Substitutions in a minibinder against an archaeal DUF4258 protein

The target is a DUF4258 domain-containing protein from an uncultured archaeon.

Target sequence: MKIIFTNHAKVKFKILERHGFKITEDHIKETVENPASKTHGRKDRLIMQRPFDDTHMLRVICEVESNDNVKVIMFYPARRDRYEN

Starting binder sequence: DQEKEDAKESLQDLAVQVLQMMLNGKMDKEQLKIFGDMFREYRKKFSRDEMFNLFVKAAKEDGINASKKQIRTALDILFKESEKIEKELNANQ

Structure prediction before any mutation:
Amino acid sequence: MKIIFTNHAKVKFKILERHGFKITEDHIKETVENPASKTHGRKDRLIMQRPFDDTHMLRVICEVESNDNVKVIMFYPARRDRYEN
Amino acid sequence: DQEKEDAKESLQDLAVQVLQMMLNGKMDKEQLKIFGDMFREYRKKFSRDEMFNLFVKAAKEDGINASKKQIRTALDILFKESEKIEKELNANQ
């Protein structure tokens, strides 16, 4: 499994750092490879989540390509108490 | 081109996340600032009317029960937050 970032997805690392979230490519890889939650979104998107810290989950939205590559479309931190239900 | 198509898909995935959080009462101030800052990048590529149409399409594809009025309200909130962030960044120059 190979994880691919679009240029648009790469911009989000800098945006999130501005808001105090140092999310790295390794955090994304861990979430994609070992999600605590995996659901489906629009157009066969995979929505994968893993705890990032005591208060936030990291949510990753990706598409599995025909060659088994995983293209990261979107990611952001979300509060853990929002998703316990 | 592929970059614009990737941005369109990413914007539609953002739309679903924003609409779900707003309709479920789960959009807090921190989350709004993050999405508003991300929204600044899409404002460079798409008009407001294009974004509205993309949000409507994304909601239908995901089965989100959001009225056009609710979608327009969500866009108004995102535009206001993204403008606020842009002004803050410019004031630091």
């Amino acid at each position: 499994m190979k994880i691919i970032f679009t240029n648009h997805a790469k911009v989000k690392f800098k945006i999130l750092e501005r808001h105090g979230f140092k999310i790295t490519e390794d955090h994304i890889k861990e979430t994609v490879e070992n999600p605590a939650s995996k659901t489906h979104g629009r157009k066969d998107r995979l929505i994968m989540q893993r705890p990032f810290d005591d208060t936030h989950m990291l949510r990753v939205i990706c598409e599995v390509e025909s060659n088994d590559n995983v293209k990261v479309i979107m990611f952001y931190p979300a509060r853990r108490d929002r998703y316990e239900n | 081109d592929q970059e614009k198509e990737d941005a369109k898909e990413s914007l539609q995935d953002l739309a679903v996340q924003v609409l779900q959080m707003m309709l479920n009462g789960k959009m807090d101030k921190e989350q709004l600032k993050i999405f508003g800052d991300m929204f600044r990048e899409y404002r460079k590529k798409f008009s407001r009317d294009e974004m509205f149409n993309l949000f409507v399409k994304a909601a239908k594809e995901d089965g989100i029960n959001a009225s056009k009025k609710q979608i327009r309200t969500a866009l108004d909130i995102l535009f206001k937050e993204s403008e606020k962030i842009e002004k803050e960044l410019n004031a630091n120059q």

Nothing here is measured in a laboratory: every structure is computed, and every outcome is a prediction model's judgement of the interface.

The first candidate has glutamate in place of Asp13 in binder helix 1 and tyrosine in place of Met38 in helix 2. The aspartate pairs with target Arg42 and Arg45, and the methionine rests on target Lys12, Ile15 and Leu16. For binding, the substitutions are predicted to be beneficial, and this becomes the baseline. Glu13 keeps the Arg45 salt bridge and reaches target Ile73 and Met74. Tyr38 adds target Met74, Tyr76 and a hydrogen bond to the Phe75 backbone. The larger side chains probably fill the interface better, though neither can be credited alone.

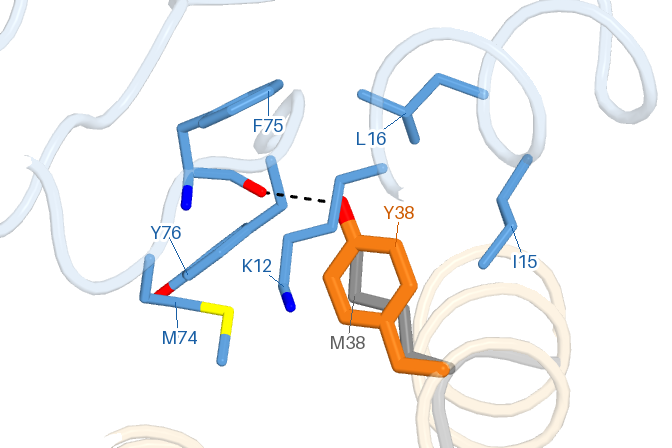
Tyrosine (orange) in place of Met38 (gray), with target Lys12, Ile15, Leu16, Met74, Phe75 and Tyr76 (blue). Each close-up shows one of several predicted models, with close polar atoms joined by dashes; the text follows the consensus of the predictions, so the two can differ.

Next come phenylalanine in place of Ile34, which touches target Leu16, His19, Phe21 and Pro77, and tryptophan in place of Tyr38, one turn along helix 2. After these substitutions, the binder is expected to show a large loss in affinity relative to the baseline. Both rings keep the old neighbours and Phe34 adds target Tyr76, but the Phe75 hydrogen bond disappears. Two enlarged side chains may crowd this largely nonpolar patch.

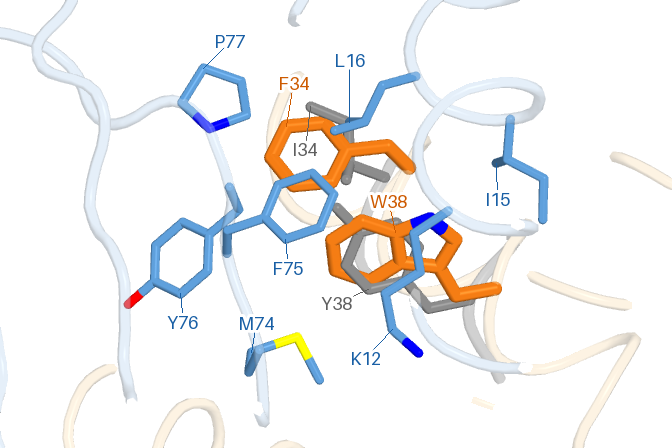
Tryptophan in place of Tyr38 and phenylalanine in place of Ile34, with target Leu16, Phe75, Tyr76 and Pro77.

Tryptophan in place of Tyr38 is then evaluated with glutamine in place of Glu61, a helix 3 residue that contacts target Arg42 and Lys43. This candidate is predicted to bind more weakly than the baseline. Trp38 again lacks the Phe75 bond, and Gln61 loses a salt bridge to Lys43. Tryptophan's bulk is a suspect shared with the previous candidate, but the lost charge may also matter.

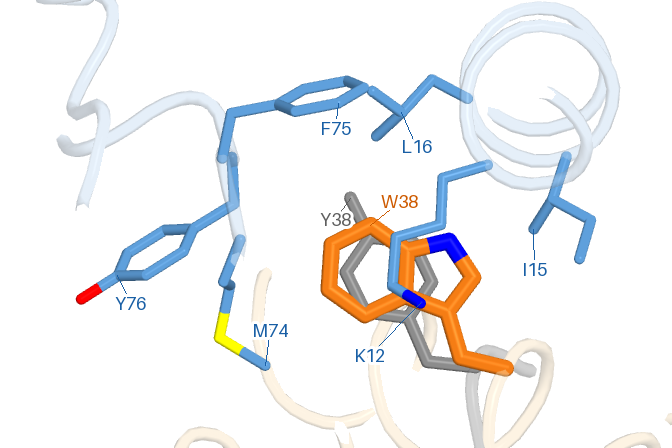
Tryptophan in place of Tyr38, with target Lys12, Met74, Phe75 and Tyr76.

Binder Glu9, in helix 1, pairs with target Lys71, while loop residues Met27 and Asp28 respectively graze and pair with target Arg82. With alanine in place of Glu9 and Met27, and lysine in place of Asp28, the binder ends up with about the baseline's predicted affinity. Both salt bridges vanish, as does Glu9's proximity to target Glu63. The bridges may be worth little, or relief of that repulsion may offset them.

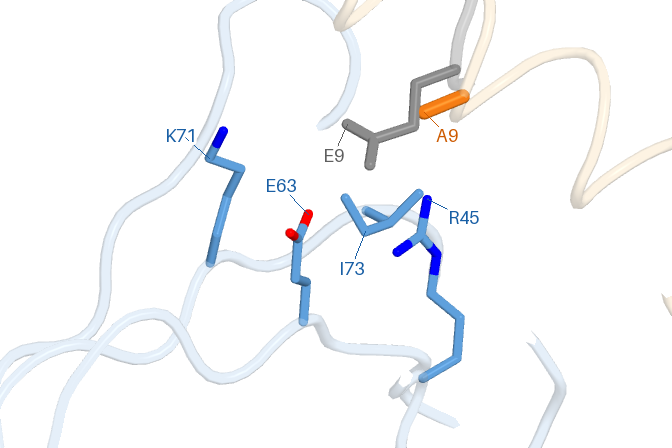
Alanine in place of Glu9, with target Arg45, Glu63, Lys71 and Ile73.

The next change is glutamate in place of Asp6, isoleucine in place of Leu14 and asparagine in place of Asp28, which contact target Thr6, Met74 and Arg82 respectively. The modelled hold is neither tighter nor looser. Glu6 stays on Thr6, Ile14 only brushes Met74, and Asn28 loses the salt bridge, which again appears dispensable.

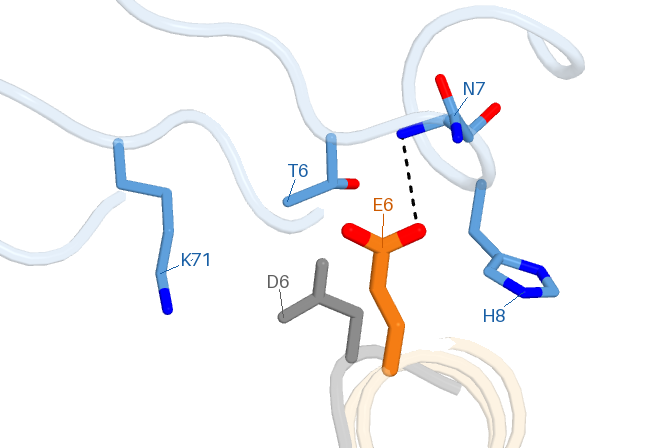
Glutamate in place of Asp6, with target Thr6, Asn7, His8 and Lys71.

Another candidate has serine in place of Ala7, lysine in place of Glu30 and leucine in place of Tyr38. The alanine touches target His8, the glutamate Phe21 and His56, and the tyrosine spans from Lys12 to Tyr76. For predicted binding, the substitutions are inconsequential. Ser7 grazes His8, Lys30 keeps only Phe21, and Leu38 keeps Lys12, Ile15 and Leu16. The Pha75 bond thus seems optional, so its loss alone is unlikely to explain the tryptophan results.

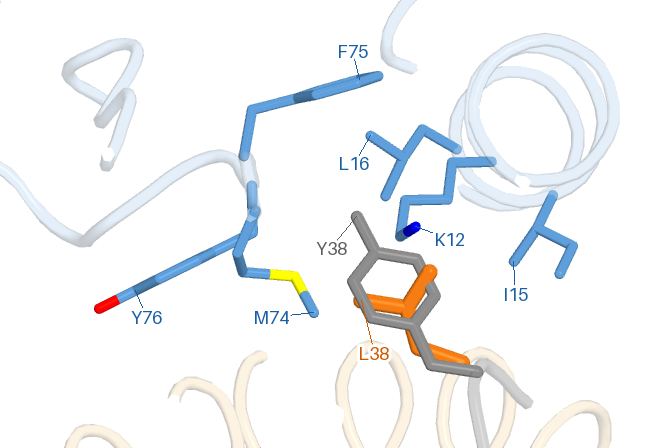
Leucine in place of Tyr38, with target Lys12, Ile15, Leu16 and Phe75.

Leucine in place of Tyr38 recurs with glutamate in place of Gln31, which contacts target Tyr76 and Pro77, and proline in place of Asp62, which grazes target Arg42. After these substitutions, the binder is expected to show parity in affinity with the baseline. Glu31 pairs with target Arg79 and Arg82, Leu38 sits as before, and Pro62 has no lasting contact. The new salt bridges may balance the lost packing.

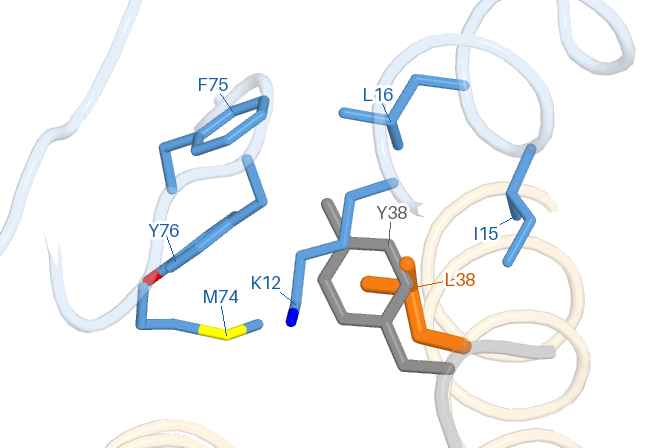
Leucine in place of Tyr38, with target Lys12, Ile15, Met74 and Tyr76.

Evaluated next are methionine in place of Gln12, tyrosine in place of Gln31 and alanine in place of Asp62. Gln12 has no stable partner, Gln31 lies on target Tyr76 and bonds to the Pro77 backbone, and Asp62 skims target Arg42. This candidate is predicted to bind more strongly and becomes the baseline. Met12 and Ala62, from helices 1 and 3, both rest against Arg42. Tyr31, in helix 2, covers target Tyr76, Ala78 and Arg79 and bonds to the Arg79 backbone. Added packing at either site could explain the gain, since arginine offers a hydrocarbon stem as well as a charge.

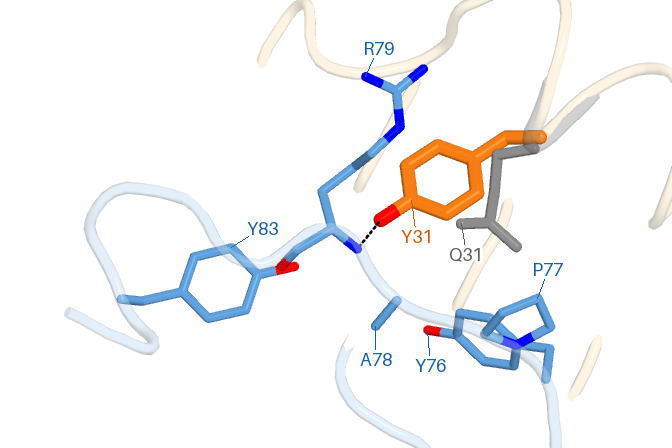
Tyrosine in place of Gln31, with target Tyr76, Pro77, Ala78 and Arg79.

In helix 1, binder Glu3 bonds through its backbone to target His8, and Ser10 bonds to target Lys12 and the Ile73 backbone. With aspartate in place of each, the binder ends up binding like the baseline in the prediction. Asp3 adds a bond to target Asn7, while Asp10 pairs with Lys12 and touches His8. This looks like an even exchange of polar contacts.

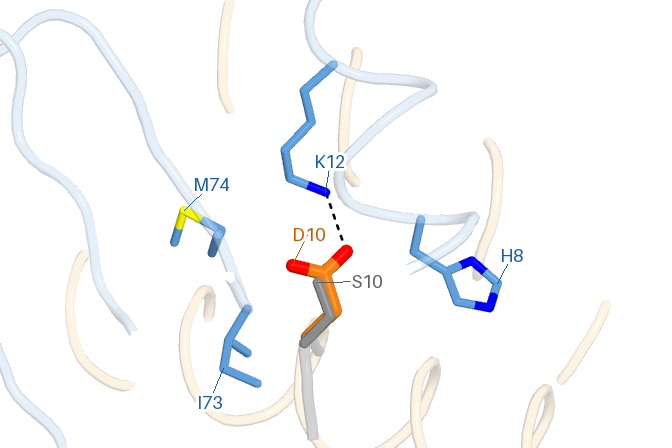
Aspartate in place of Ser10, with target His8, Lys12, Ile73 and Met74.

The following change is methionine in place of Glu13, which pairs with target Arg42 and Arg45, and serine in place of Lys33, which grazes target His19. The computed hold is about unchanged. Met13 lies against target Arg45, Ile61, Ile73 and Met74, and Ser33 bonds to His19. Nonpolar contact may stand in for charge on this mixed surface.

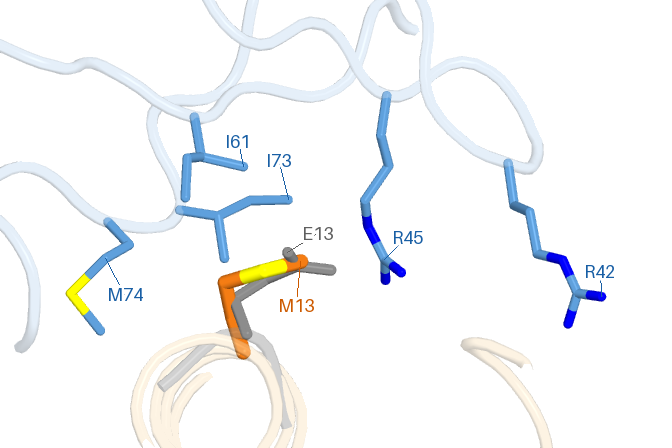
Methionine in place of Glu13, with target Arg42, Arg45, Ile61, Ile73 and Met74.

Aspartate in place of Glu3, beside target His8, returns with aspartate in place of Lys68, a helix 4 residue without a target partner. For binding, the pair is predicted to be inconsequential. Asp3 adds a bond to His8, probably too peripheral to matter, and Asp68 also finds no partner.

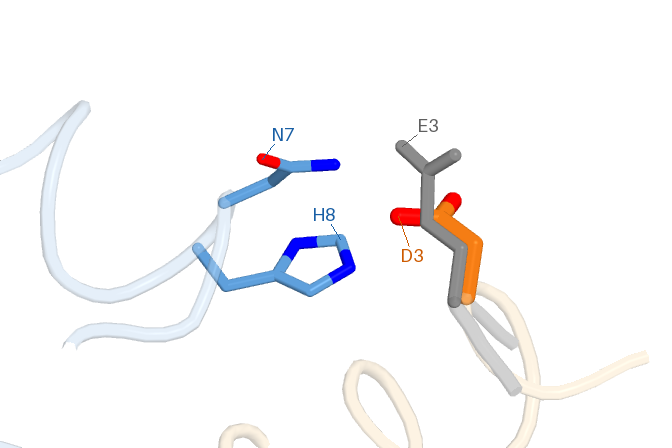
Aspartate in place of Glu3, with target Asn7 and His8.

Helix 2 next receives glutamate in place of Tyr38, on the patch around target Ile15 and Met74, and isoleucine in place of Lys45, which touches target His8. After these substitutions, predicted affinity is on a par with the baseline. Ile45 loses contact, and Glu38 gives up target Leu16 and Met74 through Tyr76 but bonds to His8 and pairs with Lys12. These polar contacts may compensate.

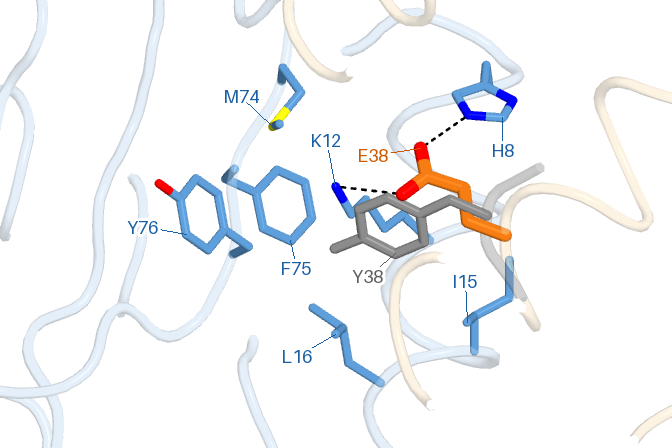
Glutamate in place of Tyr38, with target His8, Lys12, Ile15 and Met74.

Aspartate in place of Glu3 is also evaluated with glutamate in place of Gln17, which contacts target Ile61 and Tyr76, and glycine in place of Ala58, which skims target Arg42. This candidate is predicted to bind as strongly as the baseline. Asp3 bonds to target Asn7, Gly58 remains marginal, and Glu17 adds a salt bridge to target Arg59. The cost of partly burying a charge may cancel that attraction.

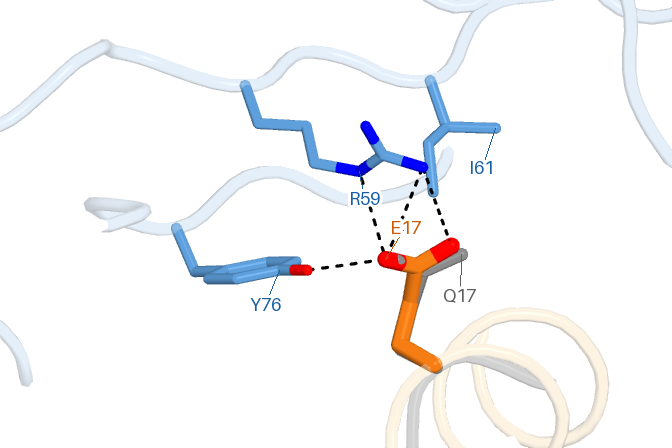
Glutamate in place of Gln17, with target Arg59, Ile61 and Tyr76.

Binder Glu13 pairs with target Arg42 and Arg45, and Leu89, in helix 4, leans on target Arg18. With tryptophan in place of Glu13 and glutamate in place of Leu89, the candidate ends up a weaker predicted binder. Trp13 touches target Arg45, Ile47 and Ile61 without salt bridges, and Glu89 pairs with Arg18. Since uncharged methionine is tolerated at position 13, ring size is a likelier cause than lost charge, although Glu89 may contribute.

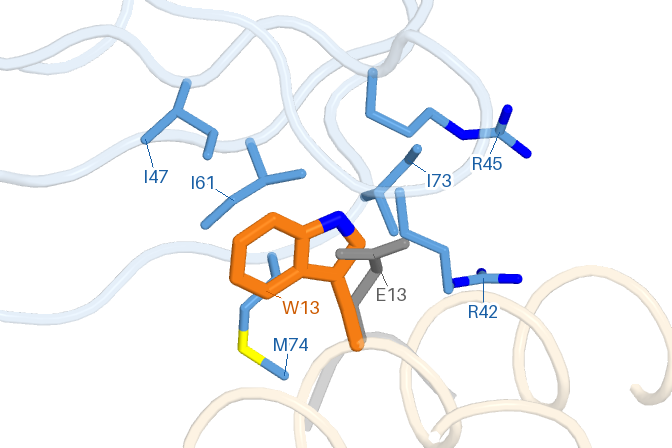
Tryptophan in place of Glu13, with target Arg42, Arg45, Ile47 and Ile61.

A further change puts tryptophan in place of Glu9 and Phe35, and leucine in place of Asp37. Glu9 pairs with target Arg42, Lys43 and Arg45, Phe35 touches target Tyr76, and Asp37 bonds to target Arg18 and His19. The modelled hold is looser. Trp9 makes only glancing contact, Trp35 adds target Met74, and Leu37 rests on target Ile15 and His19 without polar bonds. Removing two acids that face basic residues may be responsible, as may the added bulk.

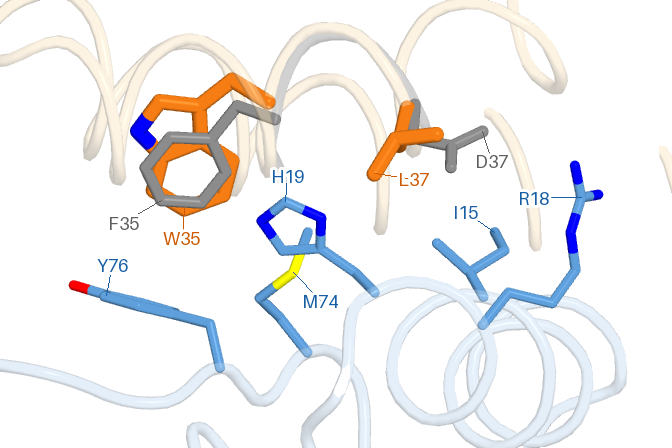
Leucine in place of Asp37 and tryptophan in place of Phe35, with target Ile15, Arg18, His19, Met74 and Tyr76.

Another candidate has proline in place of Leu14, arginine in place of Lys26 and glutamine in place of Glu30. The leucine touches target Met74, the lysine Arg82, and the glutamate Phe21, His56 and Arg79. For binding, the set is predicted to be very harmful. Pro14 scarcely reaches Met74, Arg26 has no stable contact, and Gln30 loses the Arg79 salt bridge. Proline plausibly distorts helix 1, as neighbouring Glu13 also loses contacts, but its effect is not isolated.

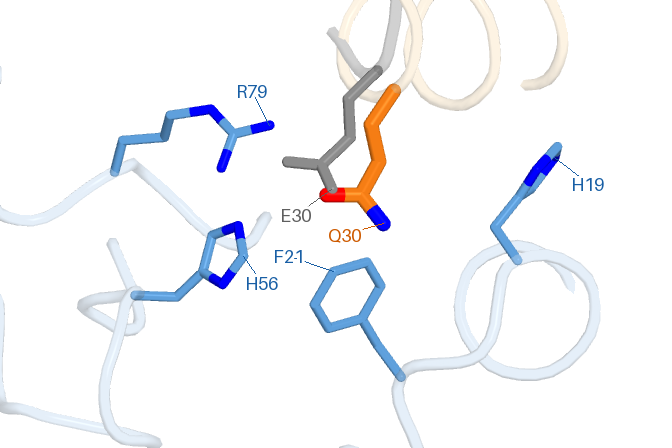
Glutamine in place of Glu30, with target His19, Phe21, His56 and Arg79.

The best design overall carries Met12, Glu13, Tyr31, Tyr38 and Ala62. It is predicted to bind better than the starting binder, with a confidently modelled interface.

Final binder sequence: DQEKEDAKESLMELAVQVLQMMLNGKMDKEYLKIFGDYFREYRKKFSRDEMFNLFVKAAKEAGINASKKQIRTALDILFKESEKIEKELNANQ

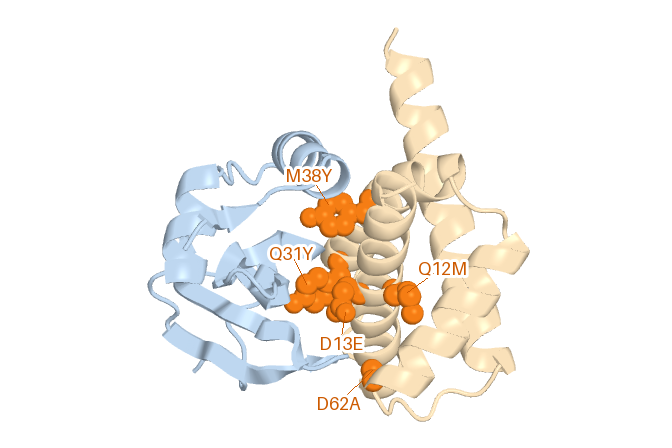
The final complex, with the target pale blue, the binder pale orange and the substituted side chains as orange spheres.

The predictions favor a binder whose helices 1 and 2 cover the target's nonpolar surface and offer acids to the surrounding basic residues. Binder position 13 suits a long, flexible side chain, glutamate or methionine, over target Ile61 and Ile73. Position 38 suits tyrosine, though leucine and glutamate are tolerated in the combinations tried. Tyr31 against target Tyr76 and Arg79, with Met12 and Ala62 against target Arg42, is favored as a group. Binder Leu14, Ile34, Phe35, Asp37 and Glu61 are reasonable to keep, whereas extra polar contacts at the rim bring no clear predicted gain. On evidence from combined substitutions only, the predictions disfavor tryptophan at positions 9, 13, 35 and 38, enlarging 34 and 38 together, removing the acids at 9 and 37 together, and proline within helix 1.